# Reshaping a minibinder for ribosomal protein uL18

Let us begin with a leucine. It sat on a loop of our target, the archaeal large ribosomal subunit protein uL18, and our 80-residue starting binder gathered side chains around it. Every structure here was modelled, and every outcome came from comparing computed interfaces, with nothing measured.

The target sequence: MSHTPTYKMKFKRRRELSTDYKKRLALLKSGKARLVVRKSNNSATVEAVIYRKEGDIVKASFASPSLRKIGWKGHGGNLPSAYLAGYACAKKALKQGVKEAVLDMGLISPVHGSIPFAALKGAIDAGLTVPADSTVFPAQDRCMGKHISEETVKNFEEVKSAIDKAFG

The starting binder: MSIEEKAEEVYRRILEVLEEVFGLNLEDPEDFEEAKRLLRNGAIFTEVMLEYSREKGLGLSKFMRVYQAVREKLLEFIRQ

In silico complex, binder last:
Amino acid sequence: MSHTPTYKMKFKRRRELSTDYKKRLALLKSGKARLVVRKSNNSATVEAVIYRKEGDIVKASFASPSLRKIGWKGHGGNLPSAYLAGYACAKKALKQGVKEAVLDMGLISPVHGSIPFAALKGAIDAGLTVPADSTVFPAQDRCMGKHISEETVKNFEEVKSAIDKAFG
Amino acid sequence: MSIEEKAEEVYRRILEVLEEVFGLNLEDPEDFEEAKRLLRNGAIFTEVMLEYSREKGLGLSKFMRVYQAVREKLLEFIRQ
């Protein structure tokens, strides 16, 4: 007797996880901010930016060279300085009503390693909601500069407190 | 999968976002220019890379190697 199908229907398969990032990216069209991280040899700049077709609107910006004005004595392009720039930018963004963002690392050269992720970690620690897998973050000890020196750690803590006072 | 094969997969997902999420027809010259502008805005690249890395369980070293390979493809796209 031939098998008249009752054959198995092909299940519609959802591509794993691709829909989540597509939904997040669609929010940019509705005004969700981007947390933009840019890196040069001597600096990290972090911005909270609203996408506009005719030109983006910067809601908050902080560049690591400005950390010197609040007591930072370290290099402007290392992990602690990137963390602090992200922390400061996020505090400023929160004051401007930006509570959530999507990360934008741009086309940063991979030679800069985990420095952009240090800036992201700083922004998240400041209270900005940015979807990210925590496995990409540098360890807290490295963000504080423990690999550099204990003096750097003390300076980092001082500057982070100053950021809280200035922008918190 | 090799680094290049991984990068090709990520690159295809990025083009898919441009078409499906942003509604661009990449054969239309105006849409092609908008695609270039959107890719200079690195949110698409960033989000697709992070999700791919999570899905495949990449460590930082492989993440950066795939990232570099995709970055080269995107720069070539933008130069057109």

That leucine was target Leu107. Each design made replacements in the binder and was compared with the parent, the best design up to that point.

## F22N and E51L

Binder Phe22 rested on target Lys29, while binder Glu51 touched target Tyr21 and formed a salt bridge with Arg24. The design was predicted to bind much more weakly. No reliable pose emerged, so we cannot tell whether losing the ring or the charge mattered more.

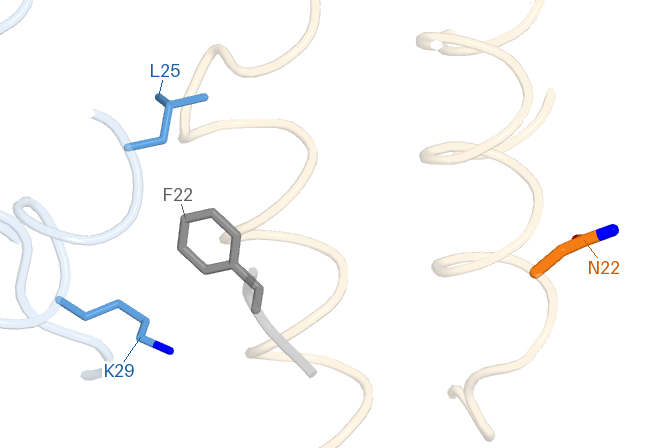
F22N on the parent's pose, with the old side chain gray, the new one orange, and target Leu25 and Lys29 blue. Only one of the repeated predictions is pictured each time, with dashes for its possible hydrogen bonds; the text counts only contacts that most of the models share.

## G42V and R71I

Binder Gly42 grazed target residues 104 to 106, and Arg71 lay against target Leu107 and Ser109, hydrogen-bonding to the former's backbone. Predicted binding was far weaker, with no dependable pose. Isoleucine cannot make that side-chain bond, and valine may have crowded the loop.

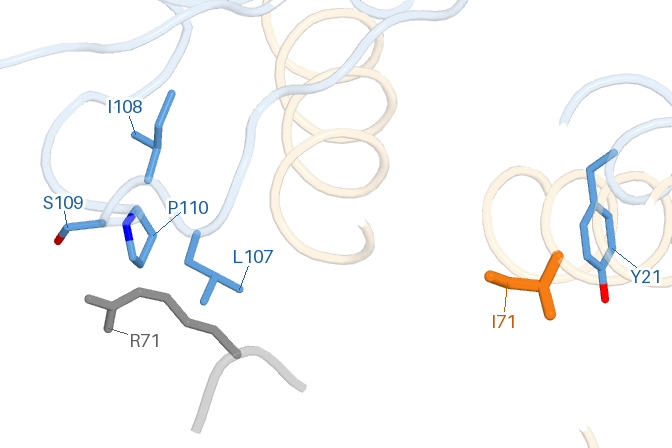
R71I on the parent's pose, near target Leu107, Ile108 and Ser109.

## N41S and E47Q

Binder Asn41 touched target Arg34. Glu47 paired with target Arg24 and leaned on Leu25 and Val102. This design was predicted to bind more tightly and became the parent.

Ser41 only brushed the target. Gln47 kept a hydrogen bond to Arg24 and added one to the backbone of target Leu103. An amide can donate as well as accept, which may suit this spot, though the serine could also have contributed.

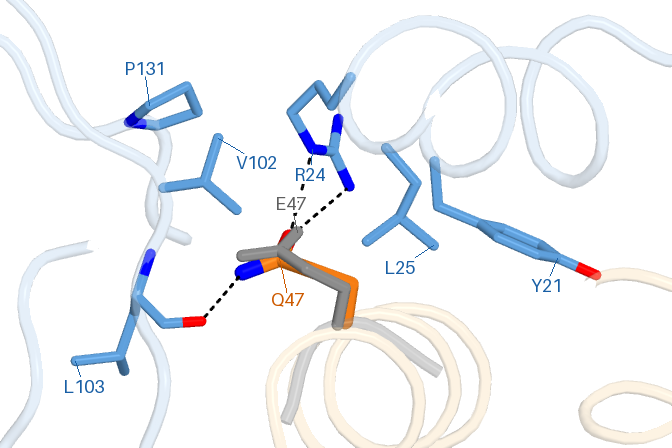
E47Q among target Arg24, Leu25, Val102 and Leu103.

## Q68M

Binder Gln68, in helix 4, lay against target Pro110. Its replacement was predicted to strengthen binding and was kept. Met68 touched the same proline, probably offering its ring a better nonpolar partner. Nearby, binder Arg71 regained contact with target Leu107 and bonded to the Ile108 backbone.

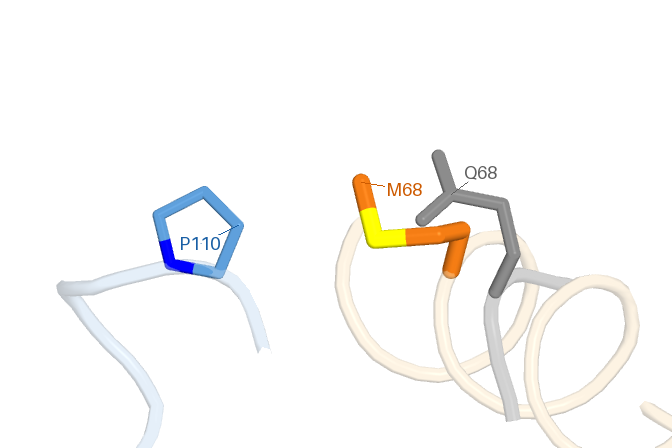
Q68M beside target Pro110.

## E20S, E34A, T46N and V48L

Binder Glu20 paired with target Lys22, Glu34 bonded to target Tyr51, and Val48 touched target Tyr21. Binder Thr46 lay along target residues 103 to 105, bonding to the Met105 backbone. Together, the replacements were predicted to weaken binding greatly. Without a credible pose, none could be singled out.

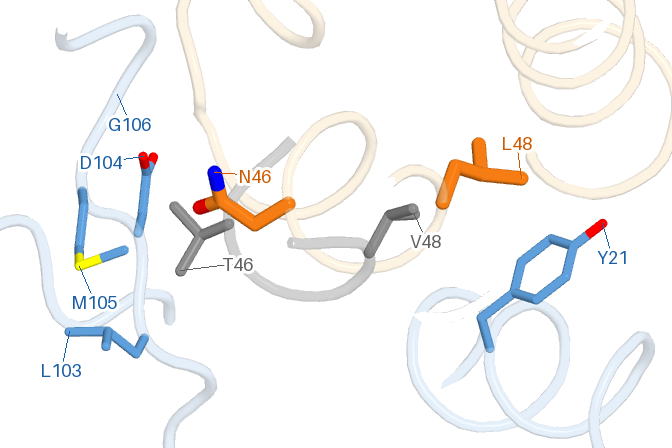
T46N and V48L near target Tyr21, Leu103, Asp104 and Met105.

## L39Y and A43K

Binder Leu39 skimmed target Leu107. Ala43 nestled against target Arg34 and Asp104, bonding to the aspartate through its own backbone. The design was predicted to bind far more weakly.

Tyr39 remained peripheral, while Lys43 reached target Leu28 and lost the Asp104 bond. A long, positive side chain beside Arg34 was plausibly a poor fit, although it was never tested alone.

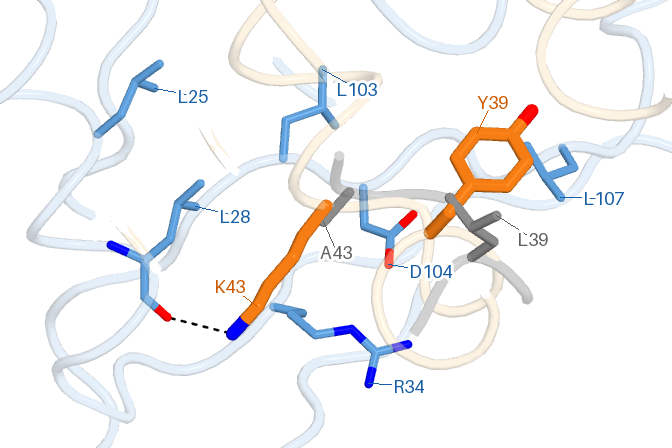
A43K and L39Y with target Leu28, Arg34, Asp104 and Leu107.

## R37K and Q47E

Binder Arg37 bonded to target Tyr51 and touched Lys53. Gln47 bonded to target Arg24 and the Leu103 backbone. The model predicted much weaker binding.

Lys37 held Tyr51 but left Lys53. Glu47 restored the salt bridge but lost the backbone bond. Both designs changing position 47 thus pointed toward glutamine, though neither isolated it.

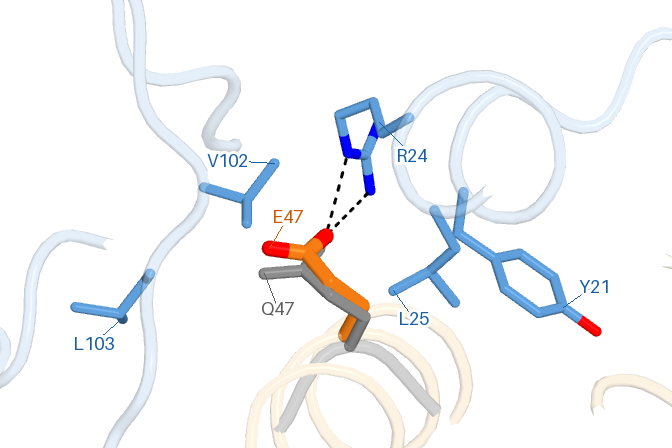
Q47E near target Arg24, Leu25 and Leu103.

## V17E

Binder Val17, in helix 1, touched target Tyr21. The variant was predicted to bind more tightly and took over as parent. Glu17 hydrogen-bonded to that tyrosine and also reached target Leu25. Its length and polar tip apparently outweighed the loss of neighbouring salt bridges to target Lys22.

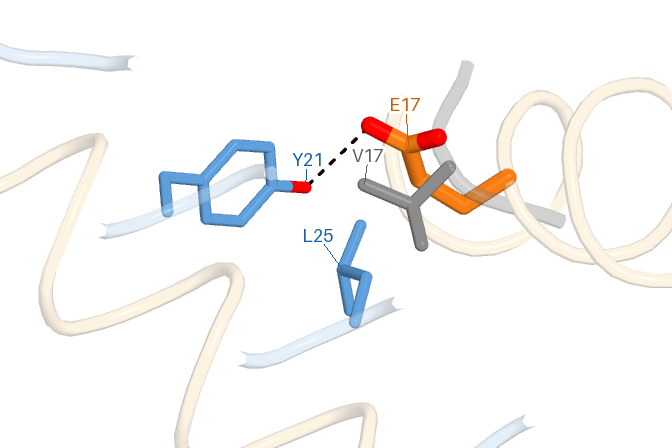
V17E with target Tyr21 and Leu25.

## L75R

Binder Leu75 pressed against target Leu107. This replacement was predicted to weaken binding. Arg75 hardly reached the loop, and binder Met68 and Arg71 slipped off target Pro110. A charged group was probably a poor substitute for leucine against leucine.

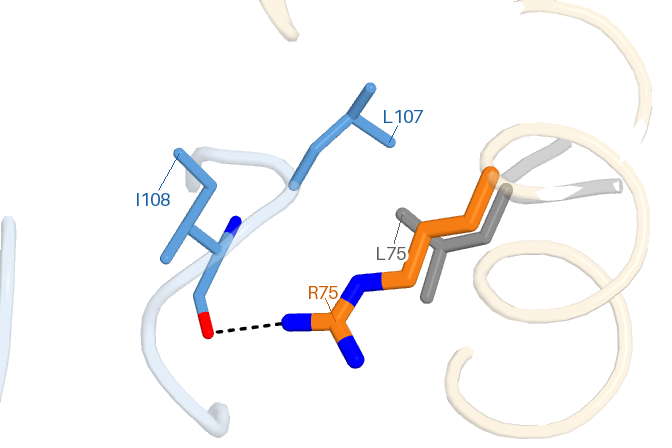
L75R near target Leu107 and Ile108.

## K6M and G42N

Binder Lys6 had no lasting contact with the target, whereas the backbone of Gly42 now bonded to target Asp104. Predicted binding weakened sharply, and no trustworthy pose remained. Suspicion fell on position 42, since it sat at the interface.

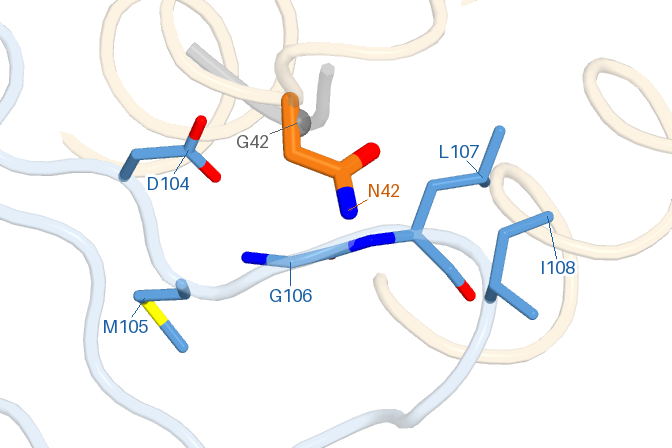
G42N on the parent's pose, along target Asp104 through Ile108.

## G42N and I44V

Here the same glycine, bonded to target Asp104, changed along with binder Ile44, which lightly touched target Leu28. The design was predicted to bind much more weakly. Its pose was again uncertain, leaving the valine's effect unknown.

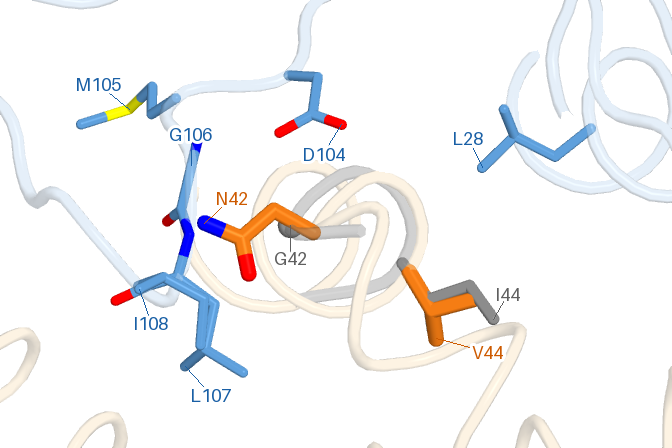
G42N and I44V on the parent's pose, near target Leu28, Asp104 and Leu107.

## G42N

Now only binder Gly42, the partner of target Asp104, was replaced. That was predicted to weaken binding severely, with no convincing pose. Asparagine alone was therefore enough to account for the two preceding results. Perhaps the start of helix 3 relied on glycine's backbone freedom or close approach.

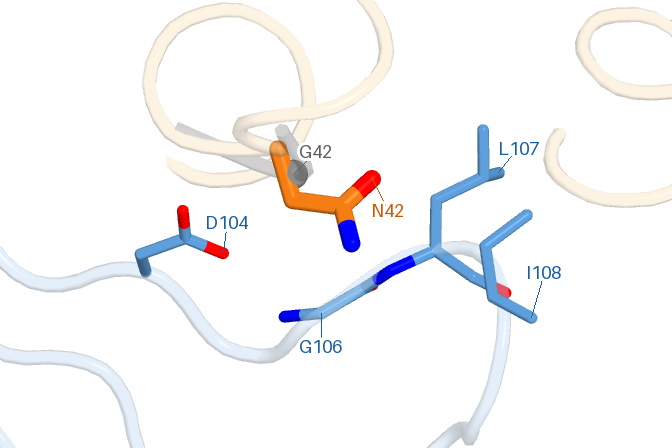
G42N on the parent's pose, beside target Asp104, Gly106 and Leu107.

## E55M, L60Q, F63I and L75I

Binder Glu55 made no regular contact. In helix 4, Leu60 touched target Gly113, Phe63 covered target Met105 and Phe117, and Leu75 met target Leu107. This combination was predicted to bind far more weakly.

The binder shifted, and none of the new side chains held a steady contact. Disrupted hydrophobic packing along helix 4 was the likely cause.

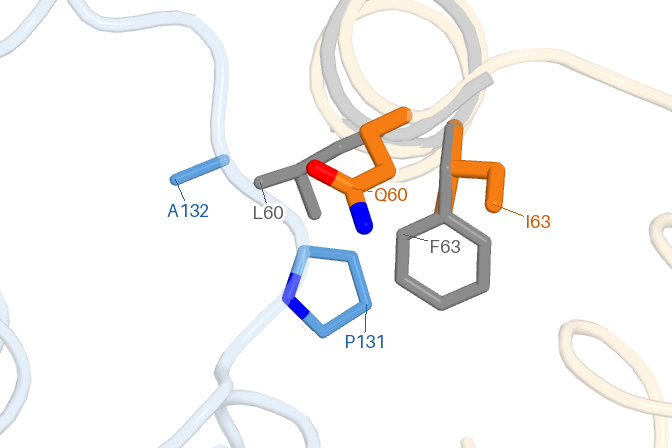
L60Q and F63I near target Pro131 and Ala132, with the parent laid onto the new pose.

## F45L, E51G, R54K and S61D

Binder Phe45 touched target Leu107, Glu51 lay on target Ser18 and Tyr21, and Arg54 met target Leu17. Ser61 had no consistent partner. The design was predicted to bind more tightly and became the parent.

Leu45 and Gly51 made only glancing contacts, and Asp61 no steady one. Lys54, however, formed a salt bridge with target Asp133, while binder Glu17 traded its Tyr21 bond for pairing with target Lys22, as Glu20 also paired again. These charge pairs may explain the gain, but no single replacement could claim it.

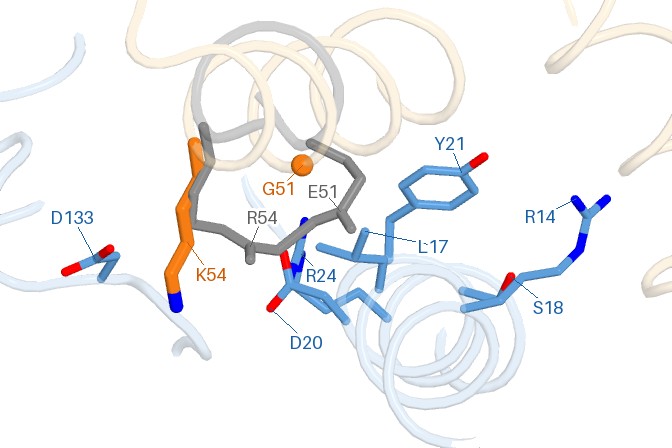
R54K and E51G with target Leu17, Ser18, Tyr21 and Asp133.

## L38P and K54Q

Binder Leu38 rested on target Tyr51, and Lys54 paired with target Asp133. The replacements were predicted to weaken binding. Pro38 scarcely met the tyrosine, and Gln54 offered the aspartate only a hydrogen bond. The lost charge pair, or proline disturbing helix 2, could have been responsible.

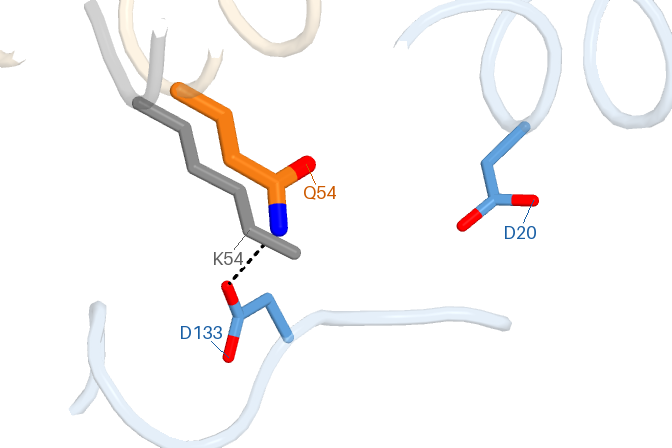
K54Q near target Asp20 and Asp133.

## G42W

Binder Gly42 still bonded to target Asp104 through its backbone. With tryptophan, the design was predicted to bind more weakly.

Trp42 kept that bond and settled on target Gly106 and Leu107, but binder Leu74 and Leu75 lost Leu107, perhaps displaced by the ring. The contacts did not explain why tryptophan cost less than the smaller asparagine.

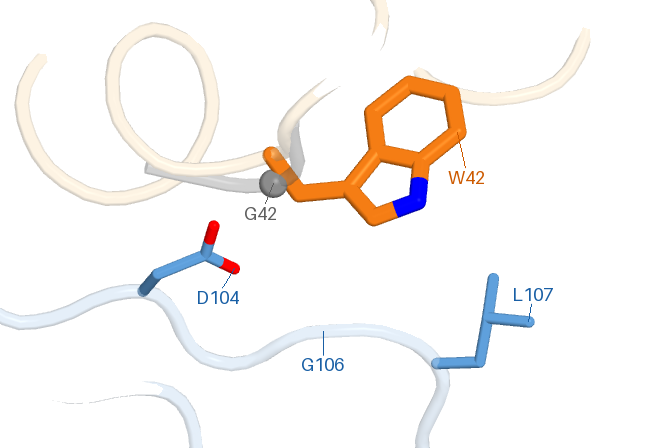
G42W with target Asp104, Gly106 and Leu107.

## What the target asked of a binder

The best design carried V17E, N41S, F45L, E47Q, E51G, R54K, S61D and Q68M. It had a confidently modelled interface and was predicted to bind much more tightly than the start.

Its sequence: MSIEEKAEEVYRRILEELEEVFGLNLEDPEDFEEAKRLLRSGAILTQVMLGYSKEKGLGLDKFMRVYMAVREKLLEFIRQ

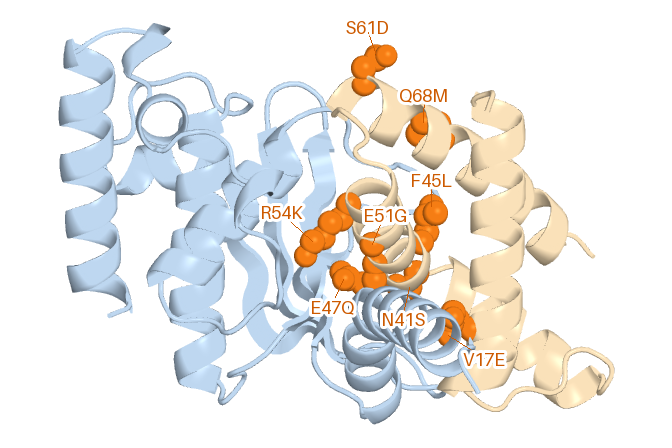
The final complex, with the target pale blue, the binder pale orange, and side chains differing from the start as orange spheres.

The predictions favored a compact start to helix 3, with binder Ser41, Gly42 and Ala43 bonding to target Asp104. Beyond them, binder Thr46 and Gln47 supplied hydrogen bonds to the backbone of target Met105 and Leu103.

Along helix 4, they favored hydrophobic side chains: binder Phe63 on target Met105 and Phe117, Met68 on Pro110, and Leu74 and Leu75 on Leu107. Binder Tyr67 and Arg71 bonded to that loop's backbone. At the edges, the preferred design placed glutamates at binder positions 17 and 20 against target Lys22, and lysine at 54 against Asp133.

The predictions argued against replacing binder Gly42 or putting arginine at 75. Less certainly, because other replacements came with them, they disfavored lysine at 43, glutamate at 47, and loss of the hydrophobic packing at 60 and 63.